# Side-chain replacements in a minibinder against a SnoaL-like protein

The binder covered a stretch of β-strands and bordering loops on a SnoaL-like domain-containing protein from Cutaneotrichosporon. This surface mixed aromatic and other nonpolar side chains with polar and charged ones, and the 86-residue minibinder lay across it on its second and third helices. All structures and binding outcomes described here were computed, not measured.

Target sequence: MTNHNVSNINGDISPKISSLVQRLYSASDVGPAGHQHYVDLYAPDATLVMGPATFHGHDGILGWRQKGWEAVAGRTHICQGVFAGKNPNEVMMHGTVAYDMKDGTRKEGIEWAARLLTDGGDEPKIKFYQVFITQK

Starting binder: MSEAERLFERFRRRIEELMESEGVTDPELRREVRSLAELAERLSRGRSPELRRELMRFFRSLIRYLIRRARGGGSEEEEEEEEEEL

Backbone model:
């Protein structure tokens, strides 16, 4: 999978992890019809941390997806870099996101940084995904 | 100066000291590192002290990665530094 909104993937990032990251941001930008596809990127026991909030497992992550799309008509993530973390199967990223709200307004230039840890398999799944995002 | 501003100033100083101690002289790399330090500040605004600390730890790791890659990408030495609260 190639996602043109993901750039600066450093050369020591394995192709499997690069593919997962690109699929993550592609799936992130698909609305409610894609909720299950997004959740399937995660291991069944995964943890998602979004700022101060934490969500556990597929049910928790699905609930977060459902809630997050209630007022949102569209999302566009731009991942500006993918860098190897200190631990094996860990990556660090940063970028921006724009939201098209259902009420017709648009929020853009929202900055974020993230760390992601995979389970290390041949078809890696997300075990941990933590996002730091600007407060409004 | 607020507590958050003092924390950021200490973080910036530590990043500058890191670049100096690691011998980072490439202007493009220095600019990238400083840009990431500024991003850390923007992401930390309005956050709890604990979340700010986690955020600074994250960006310190990212900056160390960039410096290590620039030095030839071949250092396999694990970082043993204690993380200190800024």
């Amino acid at each position: 999978m190639t996602n043109h909104n993901v750039s600066n993937i450093n050369g020591d990032i394995s192709p499997k992890i690069s593919s997962l990251v690109q699929r993550l941001y592609s799936a992130s930008d698909v609305g409610p019809a894609g909720h299950q596809h997004y959740v399937d990127l995660y291991a069944p026991d995964a943890t998602l941390v979004m700022g101060p909030a934490t969500f556990h497992g597929h049910d928790g992550i699905l609930g977060w997806r459902q809630k997050g799309w209630e007022a949102v008509a569209g999302r566009t993530h731009i991942c500006q870099g993918v860098f190897a973390g200190k631990n094996p199967n860990e990556v660090m990223m940063h970028g921006t996101v724009a939201y098209d709200m259902k009420d017709g307004t648009r929020k853009e230039g929202i900055e974020w940084a993230a760390r992601l840890l995979t389970d290390g398999g041949d078809e890696p799944k997300i075990k941990f995904y933590q996002v730091f995002i600007t407060q409004k | 100066m607020s507590e958050a501003e003092r924390l950021f100033e200490r973080f910036r100083r530590r990043i500058e000291e890191l670049m100096e101690s690691e011998g980072v002289t490439d202007p493009e790399l220095r600019r990238e590192v400083r840009s990431l330090a500024e991003l850390a500040e923007r992401l930390s605004r309005g956050r709890s002290p604990e979340l700010r600390r986690e955020l600074m730890r994250f960006f310190r790791s990212l900056i160390r990665y960039l410096i290590r890659r620039a030095r030839g990408g071949g250092s396999e030495e694990e970082e043993e530094e204690e993380e200190e609260e800024l």

Each variant carried replacements in the binder and was compared with the incumbent, the best design up to that point.

## Phe58→Ile and Leu62→Arg

Once Phe58→Ile and Leu62→Arg were introduced, the design became a far weaker binder in the prediction. On helix 3, Phe58 had spanned target Met92, Ala113, Ala114, Arg115 and Phe132, whereas isoleucine reached only Met92. Arg62 kept target Phe83 but lost Met92, and the binder shifted. A smaller side chain and a new charge probably both suited this largely nonpolar patch poorly.

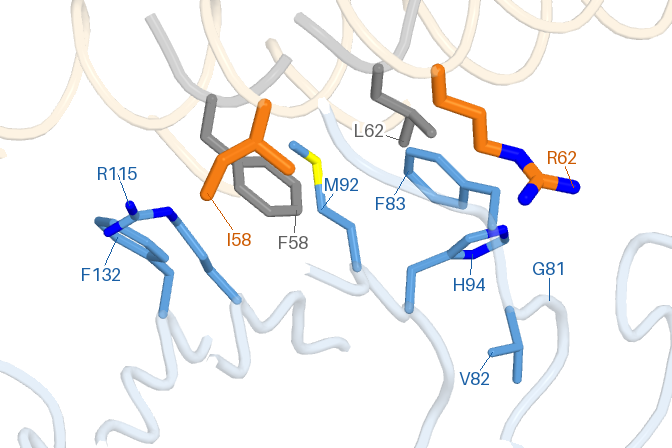
Phe58→Ile and Leu62→Arg near target Phe83, Met92 and Phe132, with old side chains gray, new ones orange and target residues blue. Each close-up shows one of several predicted models, with close polar atoms joined by dashes; the discussion ignores those that don't recur across predictions.

## Glu54→Asp and Tyr65→Phe

With Glu54→Asp and Tyr65→Phe, the predicted interaction weakened sharply. Both helix 3 positions lost hydrogen bonds: the shorter aspartate missed target Gln130, and phenylalanine, lacking a hydroxyl, no longer bonded to target Asp12 or touched Asn10. The remaining packing apparently could not compensate.

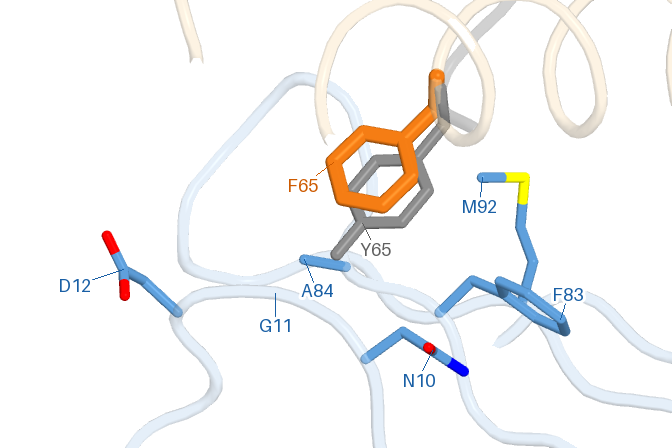
Tyr65→Phe near target Asn10, Asp12, Phe83 and Ala84.

## Leu43→Phe and Arg69→Leu

Carrying Leu43→Phe and Arg69→Leu, the binder was severely impaired in modelled binding and had no reliable placement. Leu43, on helix 2, had nestled against target Glu111, Trp112, Phe132, Ile133 and Thr134, where a ring may have been too bulky. Leucine at 69, on helix 3, could not reproduce arginine's hydrogen bond to target Asn10.

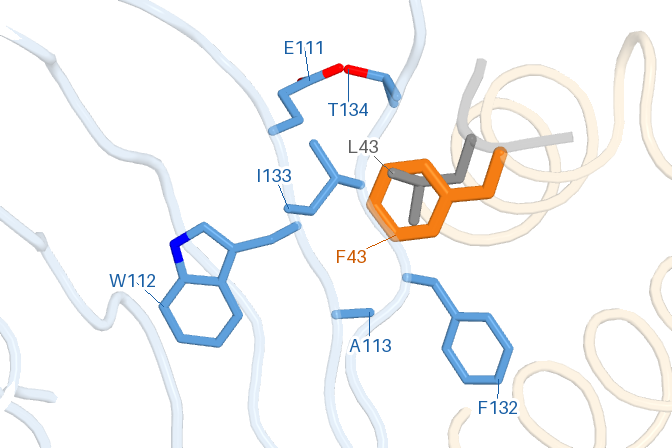
Leu43→Phe near target Trp112, Phe132 and Ile133.

## Phe58→Leu and Glu79→Asp

Against the incumbent, Phe58→Leu with Glu79→Asp was predicted to leave a much poorer binder. Leu58 lost target Ala113 and Ala114, while binder Leu51 and Leu66 came away from target Phe132 and Phe83, respectively. Glu79, in the binder's tail, had only grazed target Lys86, making the missing ring the likelier cause.

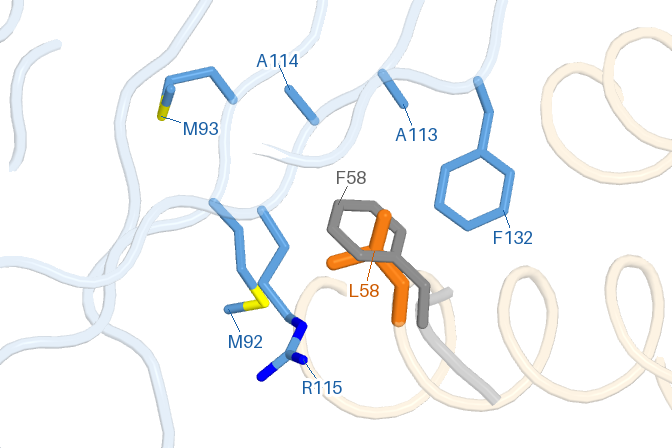
Phe58→Leu near target Met92, Ala113, Ala114 and Phe132.

## Glu54→Gln, Phe58→His and Glu78→Ala

With Glu54→Gln, Phe58→His and Glu78→Ala made, the binder was expected to bind far worse. Gln54 still hydrogen-bonded to target Gln130 but left Phe132. His58 also bonded to Gln130, yet lost target Ala113 and Ala114, suggesting that a polar ring was a poor substitute. The tail replacement removed only a faint touch on target Lys86.

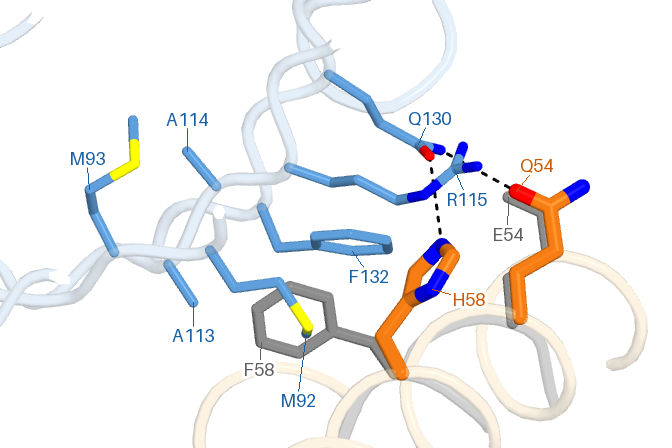
Phe58→His and Glu54→Gln near target Ala113, Gln130 and Phe132.

## Leu39→Arg, Leu51→His and Phe58→Leu

The Leu39→Arg, Leu51→His and Phe58→Leu variant was a weaker predicted binder than the incumbent. On helix 2, Leu39 had packed against target His94 and Glu111; arginine formed hydrogen bonds to Gln80 and His94 and a salt bridge with Glu111. However, His51 on helix 3 lost target Gly51, and Leu58 lost target Ala113 and Arg115. The polar gains may have offset part of the lost packing.

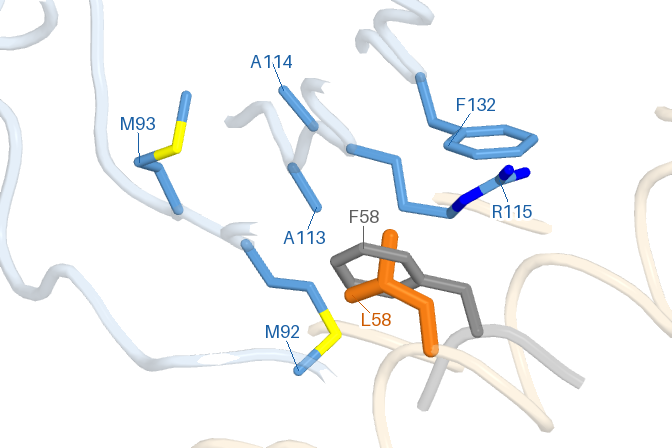
Phe58→Leu near target Met92, Ala113, Arg115 and Phe132.

## Leu43→Ile and Arg69→Ser

Once Leu43→Ile and Arg69→Ser were introduced, predicted binding became much looser. Ile43 lost target Glu111 and binder Leu39 lost target His94, while Ser69 kept the hydrogen bond to target Asn10 and added Phe83. These modest changes did not explain so large a drop.

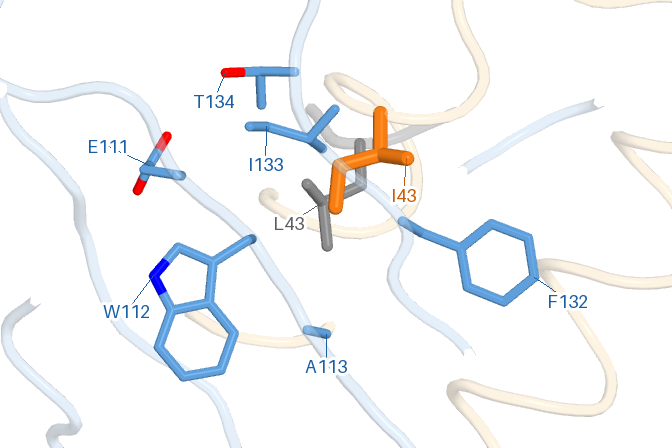
Leu43→Ile near target Glu111, Trp112 and Phe132.

## Arg42→Val and Leu62→Arg

With Arg42→Val and Leu62→Arg, the computed interaction weakened greatly, and the binder's position became uncertain. Valine could not form the salt bridge that Arg42 had made from helix 2 to target Glu111. Arginine at 62 again put a charge where leucine had met nonpolar target Phe83 and Met92.

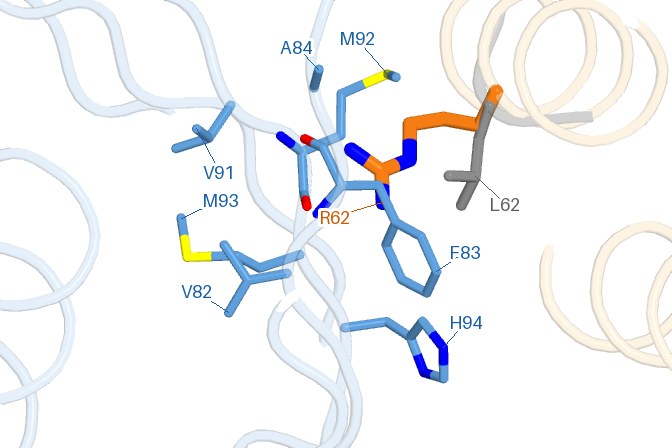
Leu62→Arg, laid onto the earlier design's pose, near target Phe83 and Met92.

## Leu39→Val and Arg42→Lys

Carrying Leu39→Val and Arg42→Lys, the binder was heavily impaired in predicted binding, without a dependable pose. Valine may have been too short to reach target His94. Lysine preserved the charge facing target Glu111, but lacked arginine's reach and its forked hydrogen-bonding group.

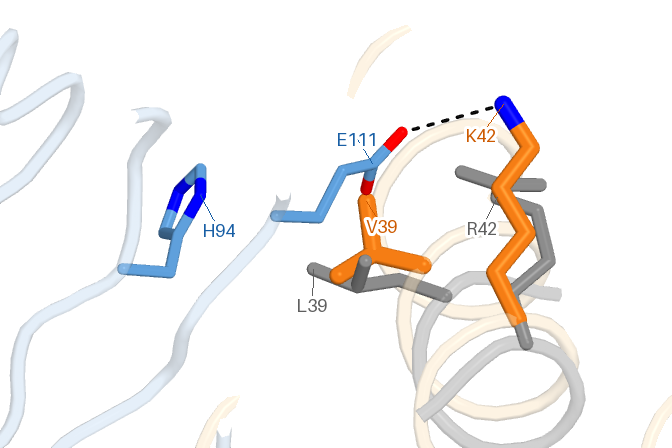
Arg42→Lys and Leu39→Val near target His94 and Glu111.

## Arg42→Met, Arg47→Ser and Glu79→Asp

Arg42→Met, Arg47→Ser and Glu79→Asp were predicted to leave a far poorer binder, with no settled arrangement. Methionine removed the charge paired with target Glu111. Serine was probably too short to replace the hydrogen bond from loop residue Arg47 to the backbone of target Ile133. The tail position had little contact to lose.

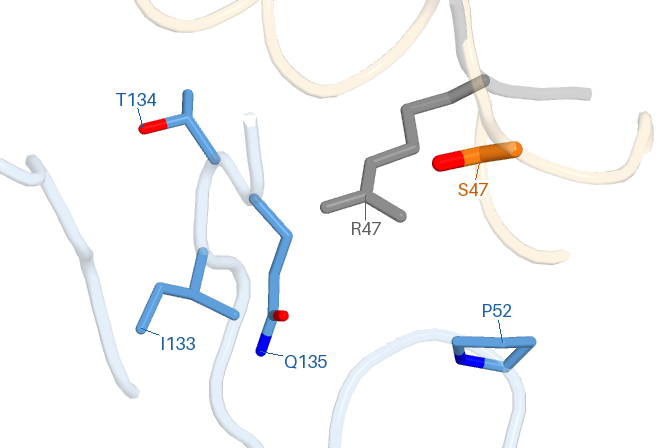
Arg47→Ser near target Ile133, Thr134 and Gln135.

## Glu54→Arg, Phe58→Ser and Leu62→Lys

With Glu54→Arg, Phe58→Ser and Leu62→Lys made, the binder was expected to bind much worse and could not be placed with confidence. The charge facing target Gln130 was reversed, and polar side chains replaced the hydrophobic pair over target Met92, plausibly dismantling the centre of the interface.

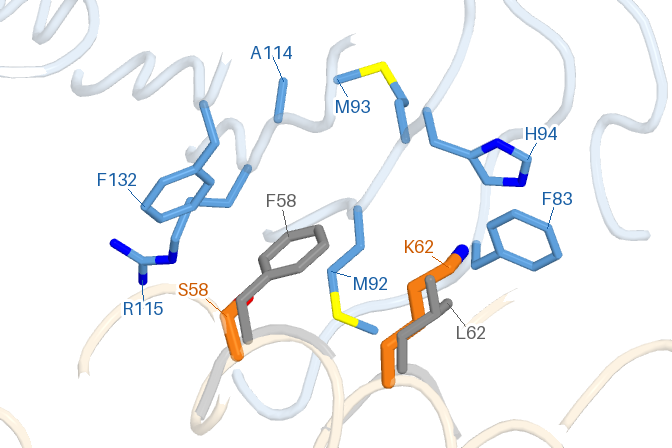
Phe58→Ser and Leu62→Lys, laid onto the earlier design's pose, near target Phe83, Met92 and Phe132.

## Leu62→Arg and Leu66→Phe

The Leu62→Arg and Leu66→Phe variant was a far weaker predicted binder, its docking unresolved. Both leucines had packed from helix 3 against target Phe83. The ring at 66 may have crowded that contact, but Arg62, common to other large losses, was also suspect.

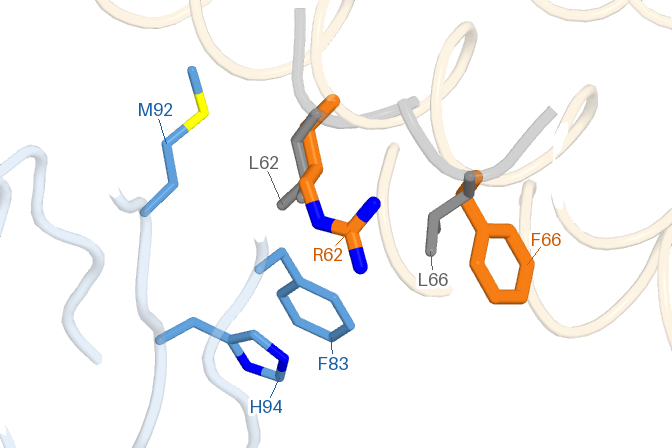
Leu62→Arg and Leu66→Phe near target Phe83, Met92 and His94.

## Leu39→Ile, Phe58→Leu and Glu79→Lys

Once Leu39→Ile, Phe58→Leu and Glu79→Lys were introduced, the design became a much weaker binder in the model. Ile39 lost target His94 and only brushed Glu111, Leu58 lost target Ala114 and Arg115, and Lys79 made no lasting contact. Preserving hydrophobicity without shape seemed insufficient.

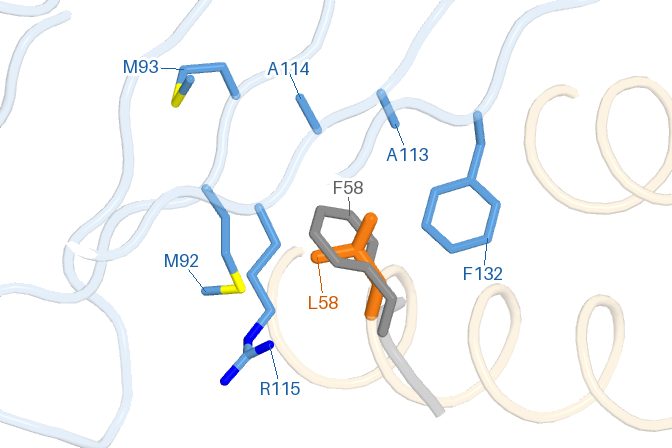
Phe58→Leu near target Met92, Ala114, Arg115 and Phe132.

## Leu55→Ile and Arg69→Asn

With Leu55→Ile and Arg69→Asn, the predicted interaction strengthened, and this variant became the incumbent. Ile55, on helix 3, packed against target Phe132 as leucine had. Asn69 gave up the hydrogen bond to target Asn10, only skimming it and Ala84, and binder Leu43 lost target Glu111. The contacts did not account for the gain, and neither replacement was tested alone.

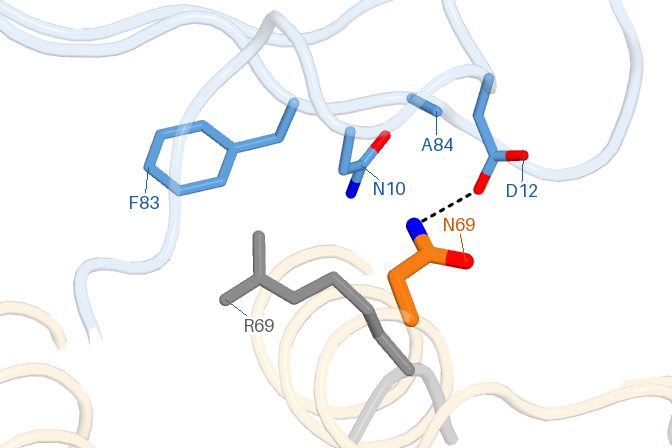
Arg69→Asn near target Asn10, Phe83 and Ala84.

## Glu28→Ile, Leu43→Gln and Leu62→Gly

Carrying Glu28→Ile, Leu43→Gln and Leu62→Gly, the binder was badly impaired in predicted binding relative to the new incumbent and lacked a credible pose. Glu28, on helix 2, had made no stable target contact. More likely causes were the polar amide beside target Trp112 and Phe132, and the glycine, which offered target Phe83 and Met92 no side chain and could loosen the helix.

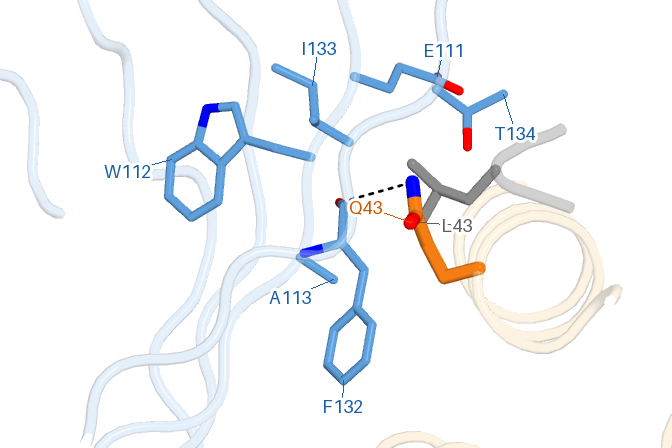
Leu43→Gln near target Trp112, Phe132 and Ile133.

## Leu43→His, Ile55→Ala and Phe58→Leu

Leu43→His, Ile55→Ala and Phe58→Leu were predicted to leave a much poorer binder, with no trustworthy placement. All the replaced side chains had converged on target Phe132. Making one polar and shrinking the others probably stripped away its hydrophobic cover.

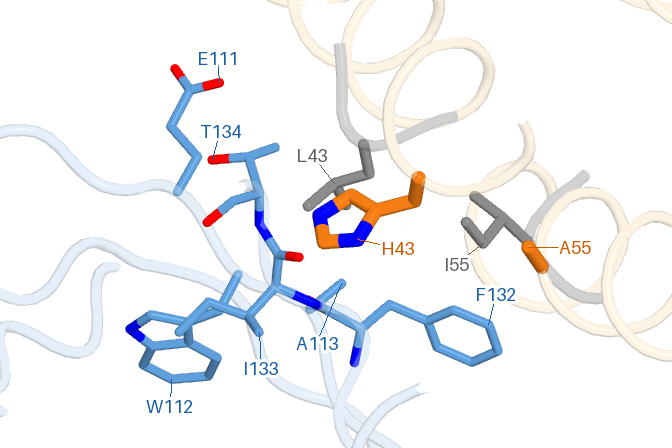
Leu43→His and Ile55→Ala near target Trp112, Phe132 and Ile133.

## Phe58→His and Ser61→Arg

With Phe58→His and Ser61→Arg made, the binder was expected to bind far worse. Ser61, on helix 3, had no persistent target contact; arginine formed a salt bridge with target Glu90 and packed on Met92, although close to the like-charged Arg115. His58 again lost target Ala113, and the polar ring probably cost more than the new bridge supplied.

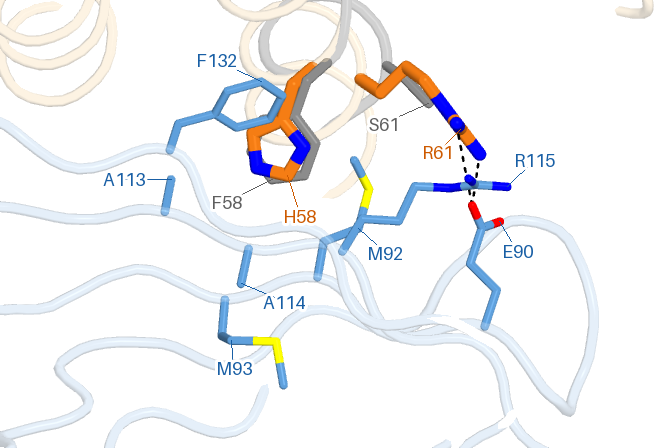
Phe58→His and Ser61→Arg near target Glu90, Met92, Ala113 and Arg115.

## Leu51→Met, Ser61→Arg and Leu66→Ala

The Leu51→Met, Ser61→Arg and Leu66→Ala variant was a stronger predicted binder and became the incumbent. Leu51 had touched only target Phe132 in the preceding incumbent; the longer methionine also reached target Gly51 and Pro52. Arg61 again paired with target Glu90 and packed on Met92 and, despite the shared charge, Arg115. Ala66 still met target Phe83, while binder Tyr65 gained a hydrogen bond to Glu90. Wider coverage around an intact Phe58 plausibly helped, although no single replacement could be credited.

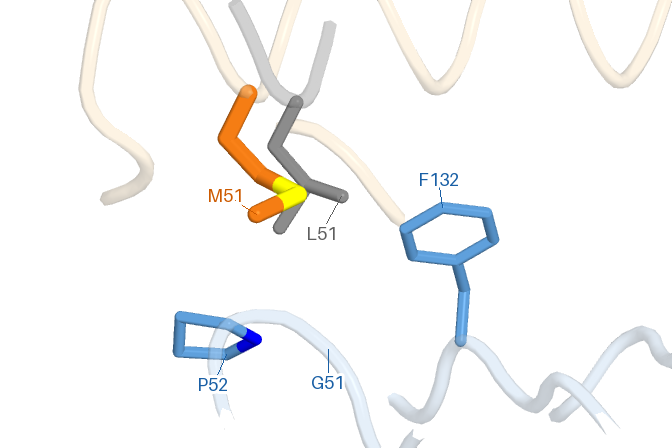
Leu51→Met near target Gly51, Pro52 and Phe132.

## What the predictions favored on this surface

The best design carried Leu51→Met, Leu55→Ile, Ser61→Arg, Leu66→Ala and Arg69→Asn. It was predicted to bind better than the starting binder, through a confidently modelled interface.

Final binder: MSEAERLFERFRRRIEELMESEGVTDPELRREVRSLAELAERLSRGRSPEMRREIMRFFRRLIRYAIRNARGGGSEEEEEEEEEEL

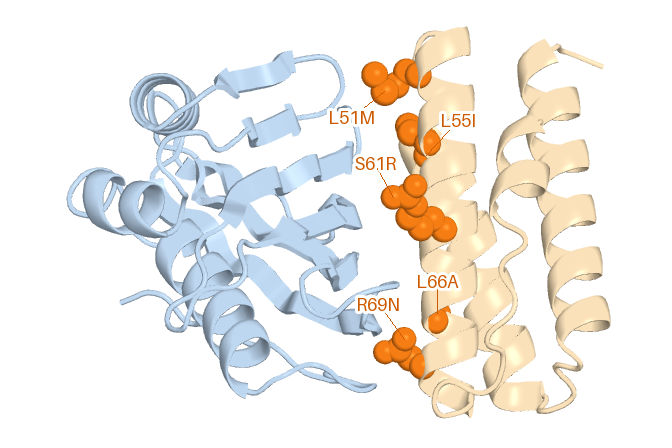
The whole final complex, with the target pale blue, the binder pale orange and side chains that differ from the start as orange spheres.

Because replacements always came in groups, preferences at individual positions remained inferences. The predictions favored a hydrophobic core on the target's strands: binder Phe58 across Met92, Ala113 and Phe132, Leu62 on Phe83 and Met92, Leu43 beside Trp112, and leucine or isoleucine at 55 on Phe132. Binder Leu36 and Leu39 covered target His94.

Around that core, they favored polar side chains with enough reach: binder Arg42 to target Glu111, Arg47 to the Ile133 backbone, Glu54 to Gln130, and Arg61 and Tyr65 to Glu90. The edges accommodated flexible Met51, small Ala66 and Asn69, which in the final complex hydrogen-bonded to the backbone of target Ala84.

The changes to avoid, according to the predictions, were smaller or polar side chains at binder position 58, charge or glycine at 62, reshaping Leu43, β-branched residues at 39, and replacing Arg42 or Glu54. No added polar contact rescued a variant that had lost Phe58.